User: The target is a rhodanese-related sulfurtransferase from Roseibium: MIPRKDFQRINVQTARELASRDDVLIIDVRDVKAYKKQHIPEARNVSINNLAAILDSAPRDMPVLIYCYRGYASQDYARAFSDFRFQEVYSLDGGYDAWHQSEIEAQDLDAQDLTLKTMALV

The starting antibody Fv is: VH: QVQLVQSGAEVQKPGASVKVSCKASGYNFTKNPINWVRQATGQGLEWMGWMFPKIDKSGYAQKFQGRVTLTRNTSISTAYMELTSLRSEDTAVYYCATIEYIDEDDGLSTVYWGQGTLVTVSS VL: DIQLTQSPSSLSASVGDSVTITCRASQGIHKSLAWYQQRPGKVPEVLIYAADKLESGVPSRFSGSGSGTDFTLTISSLQPEDVATYYCQKPGIYRWTFGQGTRLEIK

Here is the predicted structure of the unmutated complex.
């Protein structure tokens, strides 16, 4: 019998490392409009309407990363995956807000670095 | 509006089984899981298990594992709870319940309850 | 599993008093907590949902607060009809947990 494993809460930096793998199921539990506007690459939009099908069909040893807007609702969904004996389940603290902010910060650092390199060439 | 209507009160002998029905209306029955809760006379509320109607899958609280079976019939939007090997301690009001999300941004929900079904186990 | 522990198990107070009941979760649940009132001989009824939101038709003397692990139900200006057992509950998609209850009596 496969044991139940508790899900883990992770920060955005750890989530970015996890999401860079090609064997991770990324789940966005925000509403459809938010998902269609912007989401983590390769994320699937999951709600109570399709949760059961995913819990039934997905491999139990596949790592699962779950996020919502701010990291609260995703924990409730993560408990469902743990109860269905998924062995590696994560909830993103700060949700998509934290993820998006980290993308903005990365873009700002790249812009600053390019500016400094341009100034050094002059 | 969400409504859960349960079957009527039952009297059973020790060792028998009971099956309580819970008919849902006012929402898509297969979308939301159904939870079952009981309350013995003078006691607290006790969660028994959950059922995902769409995939016919259930999970049970450890105390009830092996004695409770949760099922459903989607064509009539009805969930069932069967409890076997009844003892006097199983005398309780049994409830079905489901949820509705009211704030998806914060993941907040409220709960809709059936009216309860009294099951009395007496010799 | 999430466990909910209520305090106190019972209490006795006078009409007009302010009373407080607490609920502690074994791990953080944000604001995913409801409070129920069960009057003698009646079914449980929702008072508070989402930790601090008042259910429709519930008197404003009832209030809830807290997030994370520590939650409080407050009844200000206690009335005779508030004699009941009060429960906290962690709802969710499924797998619910209840506190053991707090019995409130009027002196």
């Amino acid at each position: 019998m496969i044991p139940r494993k508790d899900f883990q809460r992770i920060n955005v930096q750890t989530a970015r490392e996890l999401a860079s793998r090609d064997d991770v199921l990324i789940i966005d539990v925000r509403d459809v409009k938010a998902y269609k506007k912007q989401h983590i690459p390769e994320a699937r939009n999951v709600s109570i309407n399709n949760l059961a099908a995913i819990l039934d069909s997905a491999p139990r040893d596949m790592p699962v990363l779950i996020y919502c807007y701010r990291g609260y609702a995703s924990q409730d969904y993560a408990r469902a995956f743990s109860d269905f004996r998924f062995q590696e389940v994560y909830s993103l603290d700060g949700g998509y807000d934290a993820w998006h902010q980290s993308e903005i910060e990365a873009q700002d650092l790249d812009a600053q670095d390019l500016t400094l390199k341009t100034m050094a060439l002059v | 509006q969400v409504q859960l209507v349960q079957s009527g009160a039952e009297v059973q002998k020790p060792g028998a089984s009971v099956k309580v029905s819970c008919k849902a209306s006012g929402y898509n029955f297969t979308k939301n899981p159904i939870n079952w809760v009981r309350q013995a006379t003078g006691q607290g509320l006790e969660w028994m298990g959950w059922m995902f109607p769409k995939i016919d899958k259930s999970g049970y609280a450890q105390k009830f594992q092996g004695r409770v079976t949760l099922t459903r019939n989607t064509s009539i939007s009805t969930a069932y709870m069967e409890l076997t090997s009844l003892r006097s301690e199983d005398t309780a009001v049994y409830y079905c319940a489901t949820i509705e999300y009211i704030d998806e941004d914060d993941g907040l929900s409220t709960v809709y309850w059936g009216q309860g079904t009294l099951v009395t186990v007496s010799s | 599993d999430i466990q909910l522990t209520q305090s106190p198990s019972s209490l006795s107070a006078s009409v007009g008093d302010s009373v407080t009941i607490t609920c502690r979760a074994s791990q953080g649940i944000h604001k995913s907590l409801a409070w129920y009132q069960q009057r003698p001989g009646k079914v449980p009824e929702v008072l508070i949902y989402a930790a601090d939101k008042l259910e429709s038709g519930v008197p404003s003397r009832f209030s809830g607060s807290g997030s994370g692990t520590d939650f409080t139900l407050t009844i200000s200006s206690l009335q005779p009809e508030d004699v009941a057992t009060y429960y906290c509950q962690k709802p969710g998609i499924y797998r619910w947990t209840f506190g053991q209850g707090t019995r409130l009596e009027i002196k």

All structures and binding effects here are predicted rather than measured.

With each chain numbered sequentially, antibody residues prefixed H: (heavy) or L: (light) and target residues unprefixed, what does H:Tyr101Ser do?

Expert: It is predicted to strengthen binding greatly, and this mutant becomes the incumbent. In CDR-H3, the tyrosine only grazes Asp76 and Tyr77, and the serine only grazes Ile48, while H:Phe52 loses contact with Leu51. The contacts do not explain the gain, though shedding poorly used bulk may help.

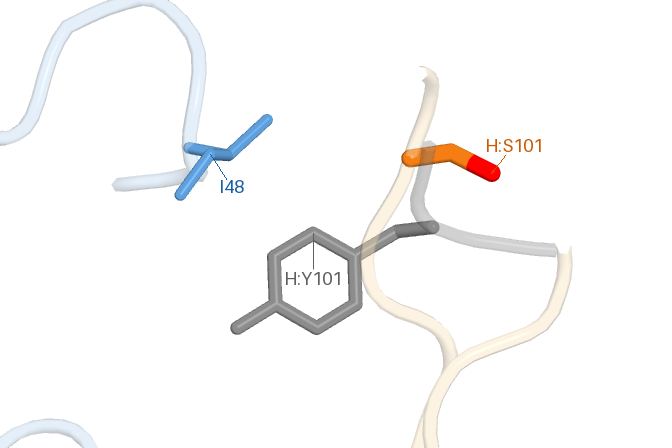
H:Tyr101Ser near Ile48, with the old binder overlaid on the new pose, the old side chain gray, the new one orange and the target blue. These views use one predicted model apiece and draw its polar contacts as dashes; the text counts only contacts that most of the models share.

User: What about L:Pro91Ile with L:Tyr94Asn?

Expert: Predicted affinity is far lower. In CDR-L3, either residue at L:91 just brushes Asp76. L:Tyr94 lies against Ala80 and Asp83 and hydrogen-bonds to the latter, whereas asparagine bonds only to the Asp76 backbone. Lost packing on this helix may matter, but neither edit is isolated.

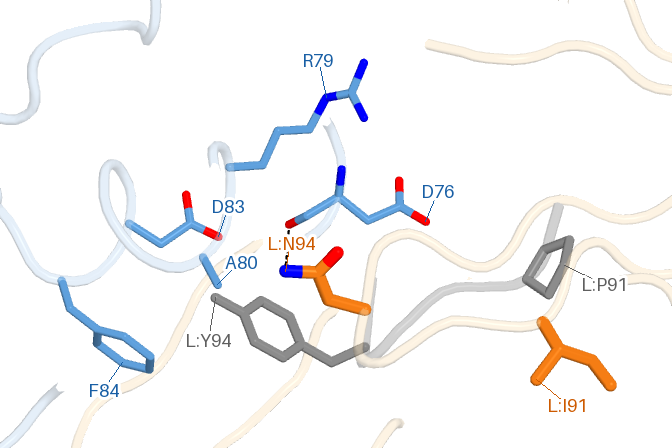
L:Pro91Ile and L:Tyr94Asn beside Asp76, Ala80 and Asp83.

User: And L:Tyr94Asp alone?

Expert: This edit is predicted to be harmful. Aspartate still touches Ala80 and Asp83, but gives up the hydrogen bond and sets its negative charge beside Asp83, which probably repels it.

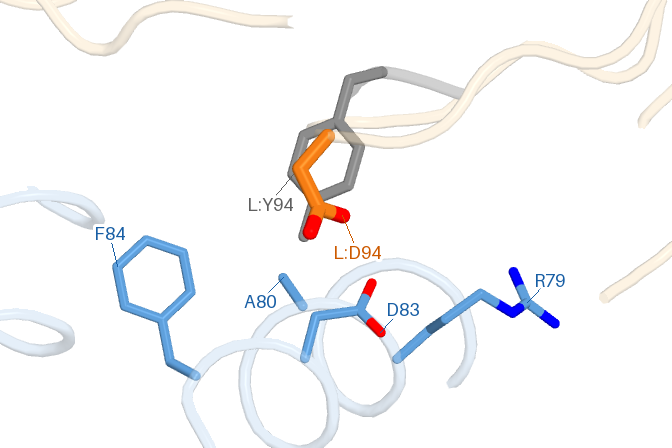
L:Tyr94Asp with Arg79, Ala80, Asp83 and Phe84.

User: How does H:Lys31Asn with L:Tyr94Thr fare?

Expert: The pair is expected to enhance affinity, and both edits join the incumbent. In CDR-H1, asparagine keeps lysine's contact with Asn49 and adds a hydrogen bond to its backbone. Threonine preserves tyrosine's packing and its bond to Asp83 with a smaller side chain. L:Ile93 also gains Ala80, though L:Lys90 nears the like-charged Arg79. Either edit could account for the gain.

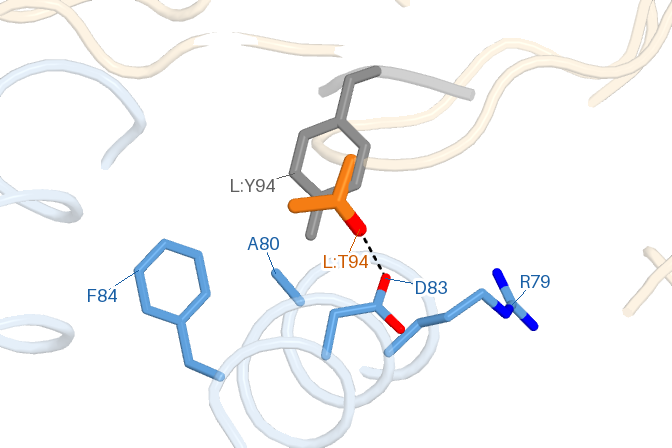
L:Tyr94Thr with Arg79, Ala80, Asp83 and Phe84.

User: What happens with H:Lys57Arg and L:Ile93Glu?

Expert: Together they are predicted to be severely deleterious. In the incumbent, H:Lys57 of CDR-H2 rests on Phe84, and L:Ile93 nestles among Ile48, Leu51, Tyr77 and Ala80. The mutant cannot be placed reliably, so its contacts are unknown. A carboxylate would plausibly suit that hydrophobic patch poorly.

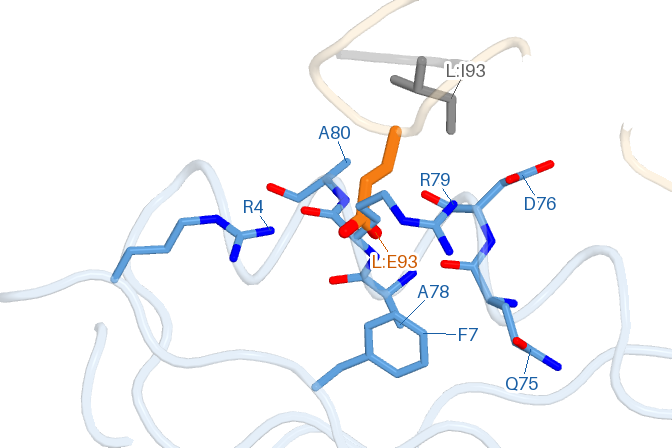
L:Ile93Glu overlaid on the earlier design's pose, near Asp76, Arg79 and Ala80.

User: And H:Lys57Arg by itself?

Expert: It is predicted to be neutral, so the incumbent keeps lysine. Arginine retains the Phe84 contact and adds a salt bridge to Asp56, perhaps offset by its closeness to Arg60. This points to L:Ile93Glu as the main problem in the previous mutant.

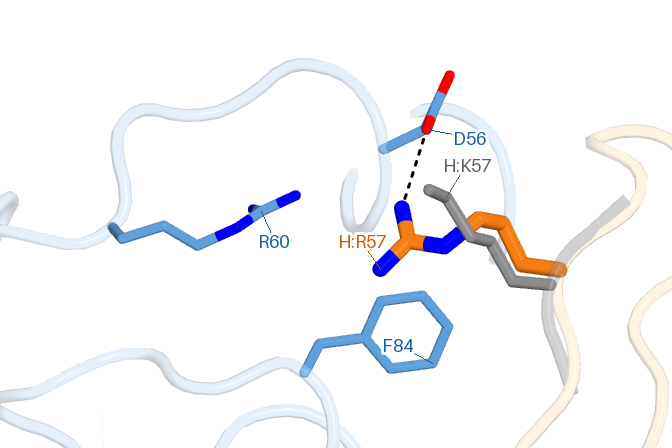
H:Lys57Arg with Asp56, Arg60 and Phe84.

User: What do H:Lys54Glu and H:Ser101Ile do?

Expert: They are predicted to be beneficial, and both are carried forward. In CDR-H2, lysine only skims Ala52 and Ala53, while glutamate settles against Ala52. H:Ile101 loses serine's faint touch on Ile48 and finds no lasting partner. Elsewhere, H:Phe52 regains Leu51 and H:Glu104 bonds to the Asp31 backbone, while H:Asn31 loses its backbone bond and H:Ile102 leaves Tyr77. A closer fit around Ala52 may help, but the edits' shares are unresolved.

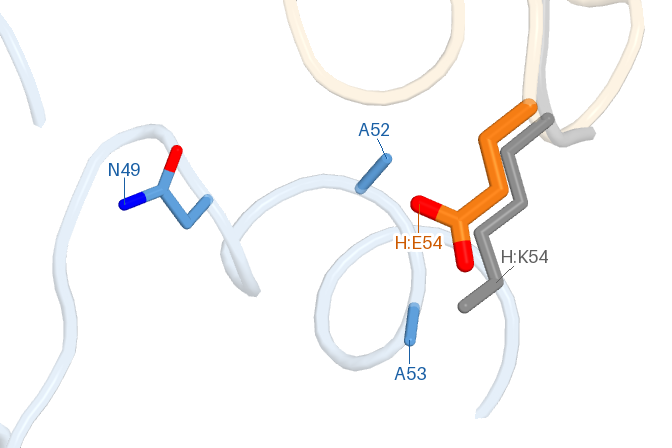
H:Lys54Glu with Asn49, Ala52 and Ala53.

User: How about H:Asp106Leu with L:Thr94Asn?

Expert: This mutant is expected to reduce affinity sharply. H:Asp106 in CDR-H3 forms a salt bridge with Arg70, whereas leucine merely brushes Arg70, Tyr72 and Ala73. L:Asn94 keeps threonine's hydrogen bond to Asp83 but loses its packing on Ala80 and Asp83. Both losses could contribute.

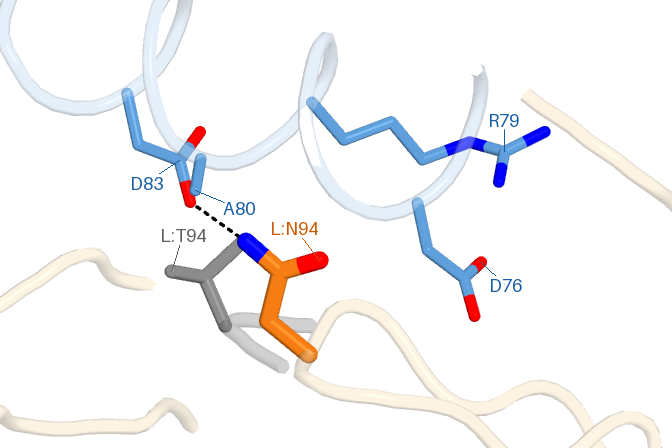
L:Thr94Asn with Asp76, Arg79, Ala80 and Asp83.

User: And H:Glu54Lys with L:Pro91His?

Expert: Predicted affinity is much lower. Restoring lysine gives up the Ala52 contact, and histidine loses proline's light touch on Asp76. H:Glu104 also leaves Asp31. Both mutants replacing L:Pro91 fare badly, so its rigid ring may shape CDR-L3, although each carries a second edit.

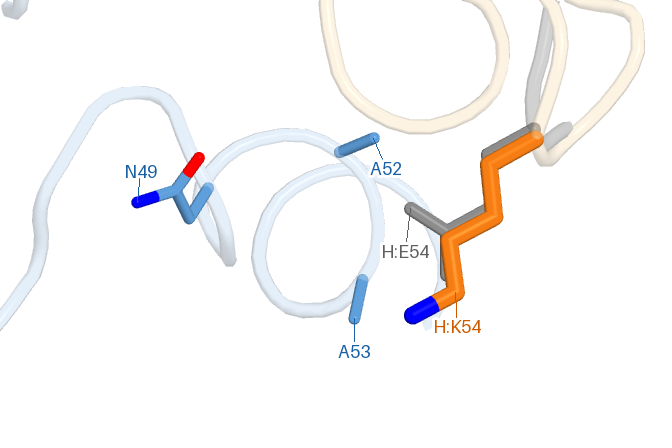
H:Glu54Lys with Asn49, Ala52 and Ala53.

User: What does H:Glu104Arg do?

Expert: It is predicted to be harmless but no improvement, so glutamate stays. In CDR-H3, glutamate touches Asp31 and bonds to its backbone despite their like charges. Arginine still touches Asp31, removes that repulsion and bonds instead to the backbones of Val29, Arg30 and Val46. The position seems to accept either charge.

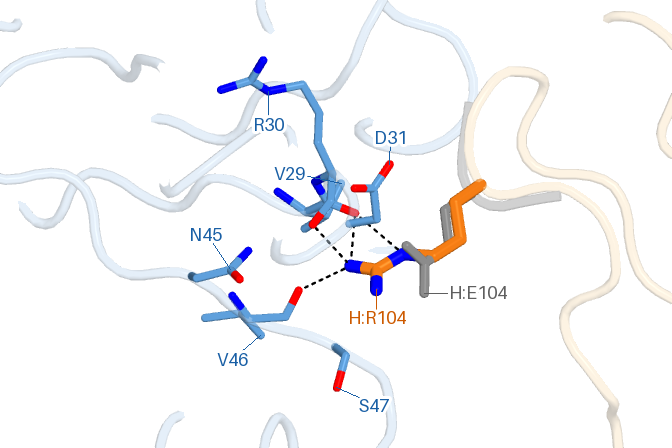
H:Glu104Arg with Val29, Arg30, Asp31 and Val46.

User: And H:Gly107Arg?

Expert: The edit is predicted to weaken binding. This CDR-H3 glycine hardly reaches Ala73 and Asp76. Arginine presses on Ala73, but H:Phe52 loses Leu51 and H:Glu104 loses its backbone bond, suggesting that the added bulk unsettles other parts of the interface.

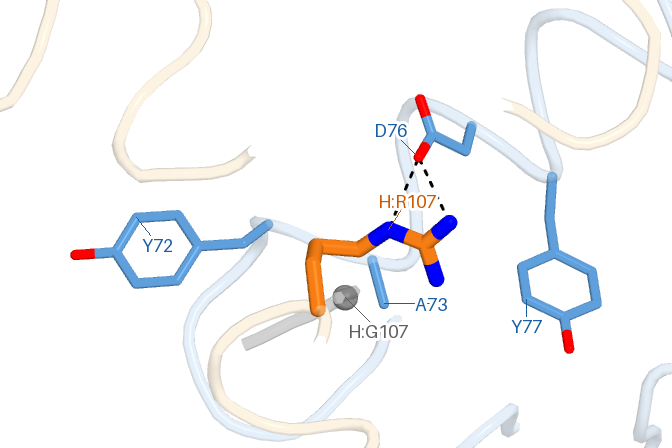
H:Gly107Arg with Tyr72, Ala73, Asp76 and Tyr77.

User: What comes of L:Ile93Asn with L:Thr94Gln?

Expert: The pair is predicted to be very harmful. The incumbent's isoleucine contacts Ile48, Leu51, Asp76 and Tyr77, and its threonine holds Ala80 and Asp83. No dependable binding pose emerges for the mutant. As with glutamate, a polar residue at L:93 may remove a hydrophobic anchor, though the glutamine could share the blame.

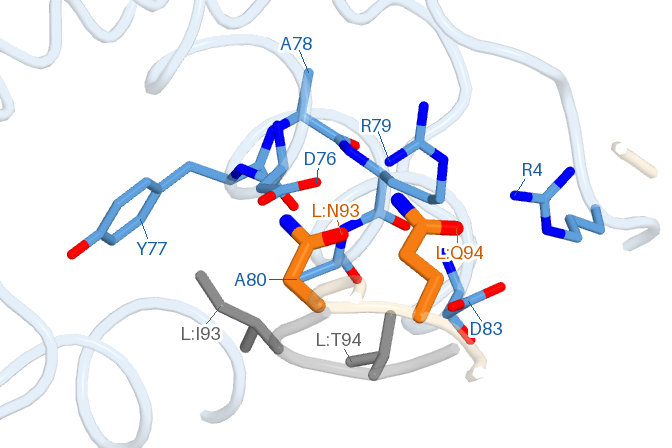
L:Ile93Asn and L:Thr94Gln overlaid on the earlier design's pose, near Asp76, Tyr77, Ala80 and Asp83.

User: How does H:Asn31Gln compare?

Expert: Predicted affinity is about the same, and asparagine stays. Both amides lie against Asn49. The longer glutamine adds a hydrogen bond to its backbone, which is apparently worth little here.

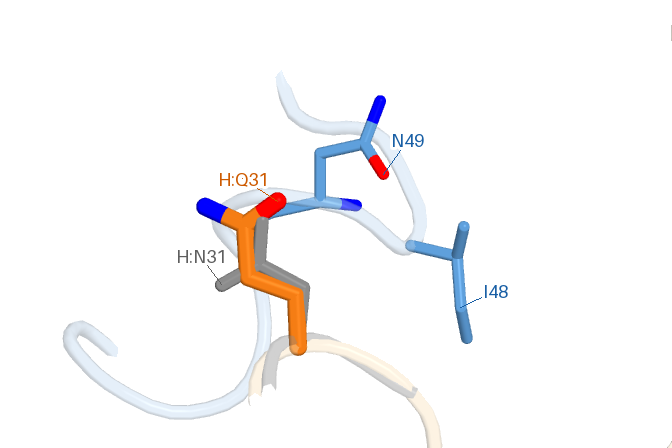
H:Asn31Gln with Ile48 and Asn49.

User: What about H:Asn31Lys with L:Thr94Tyr?

Expert: This double reversion is predicted to weaken binding greatly. Lysine still contacts Asn49, and tyrosine matches threonine's contacts with Ala80 and Asp83, so the contacts leave the drop unexplained. It does agree with the earlier gain from the opposite edits.

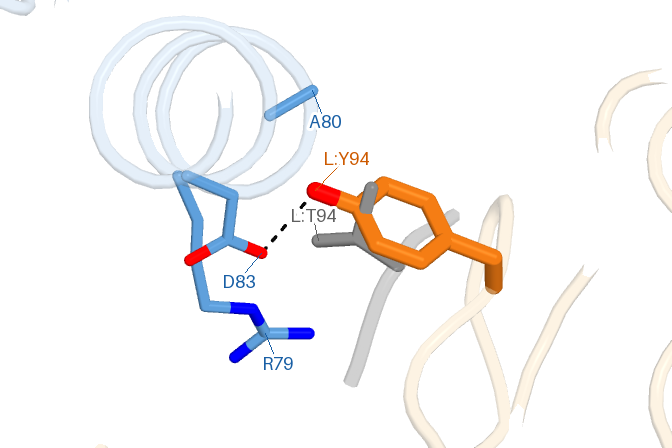
L:Thr94Tyr with Arg79, Ala80 and Asp83.

User: And L:His30Ile with L:Lys90Arg?

Expert: These edits are predicted to be deleterious. In CDR-L1, isoleucine rests on Tyr72 as histidine does. In CDR-L3, arginine keeps lysine's salt bridge to Asp76 and its proximity to Arg79. The local contacts reveal no cause, although H:Glu104 loses its hold on Asp31.

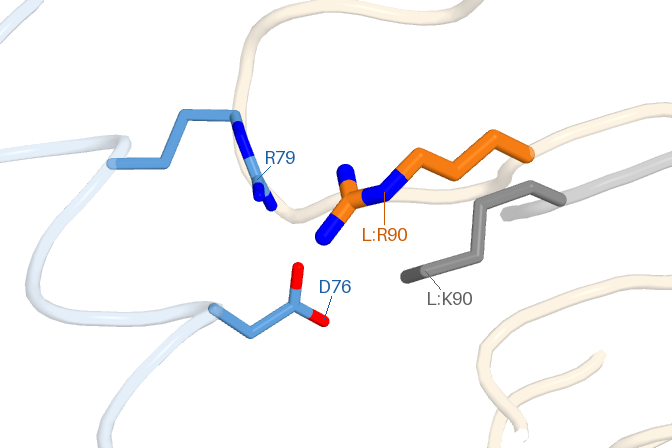
L:Lys90Arg with Asp76 and Arg79.

User: What do H:Asp106Glu and L:His30Lys do?

Expert: They are expected to reduce affinity. Glutamate preserves the Arg70 salt bridge and lysine preserves the Tyr72 contact, but lysine also brings positive charge near Arg70, and H:Glu104 again leaves Asp31. Repulsion or the longer acid could be responsible.

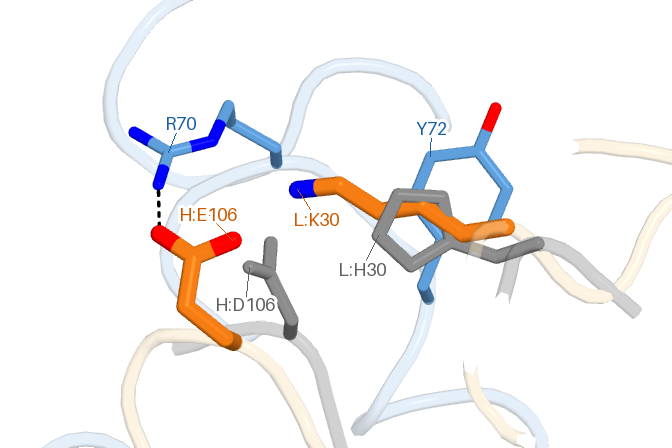
H:Asp106Glu and L:His30Lys with Arg70 and Tyr72.

User: Which design is best overall, and what does this target want from a binder?

Expert: The incumbent carries H:Lys31Asn, H:Lys54Glu, H:Tyr101Ile and L:Tyr94Thr, and its predicted affinity is far higher than the starting design's. Its sequence is: VH: QVQLVQSGAEVQKPGASVKVSCKASGYNFTNNPINWVRQATGQGLEWMGWMFPEIDKSGYAQKFQGRVTLTRNTSISTAYMELTSLRSEDTAVYYCATIEIIDEDDGLSTVYWGQGTLVTVSS VL: DIQLTQSPSSLSASVGDSVTITCRASQGIHKSLAWYQQRPGKVPEVLIYAADKLESGVPSRFSGSGSGTDFTLTISSLQPEDVATYYCQKPGITRWTFGQGTRLEIK

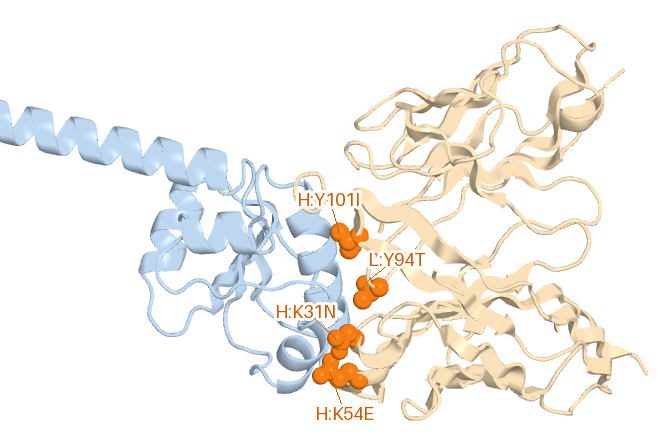
The final complex, with the target pale blue, the binder pale orange and side chains that differ from the start as orange spheres.

The predictions favor a hydrophobic center, with L:Ile93 against Ile48, Leu51 and Tyr77. The aromatic H:Trp50 and H:Phe52, both unedited, cover Phe84. Around this center, the confidently modelled interface pairs opposite charges: H:Asp105 and H:Asp106 with Arg70, L:Lys90 with Asp76, and L:Arg95 with Asp83.

They also favor a compact threonine at L:94 that both packs and hydrogen-bonds, together with an amide at H:31. At H:101, serine is preferred to tyrosine, and isoleucine paired with glutamate at H:54 does better still. H:57 and H:104 tolerate arginine, but the extra polar contacts bring no predicted gain.

The predictions disfavor an acid at L:94 beside Asp83 and arginine in place of H:Gly107. On the less direct evidence of paired edits, they also argue against polar residues at L:93, losing the acid at H:106, and replacing L:Pro91 or L:His30.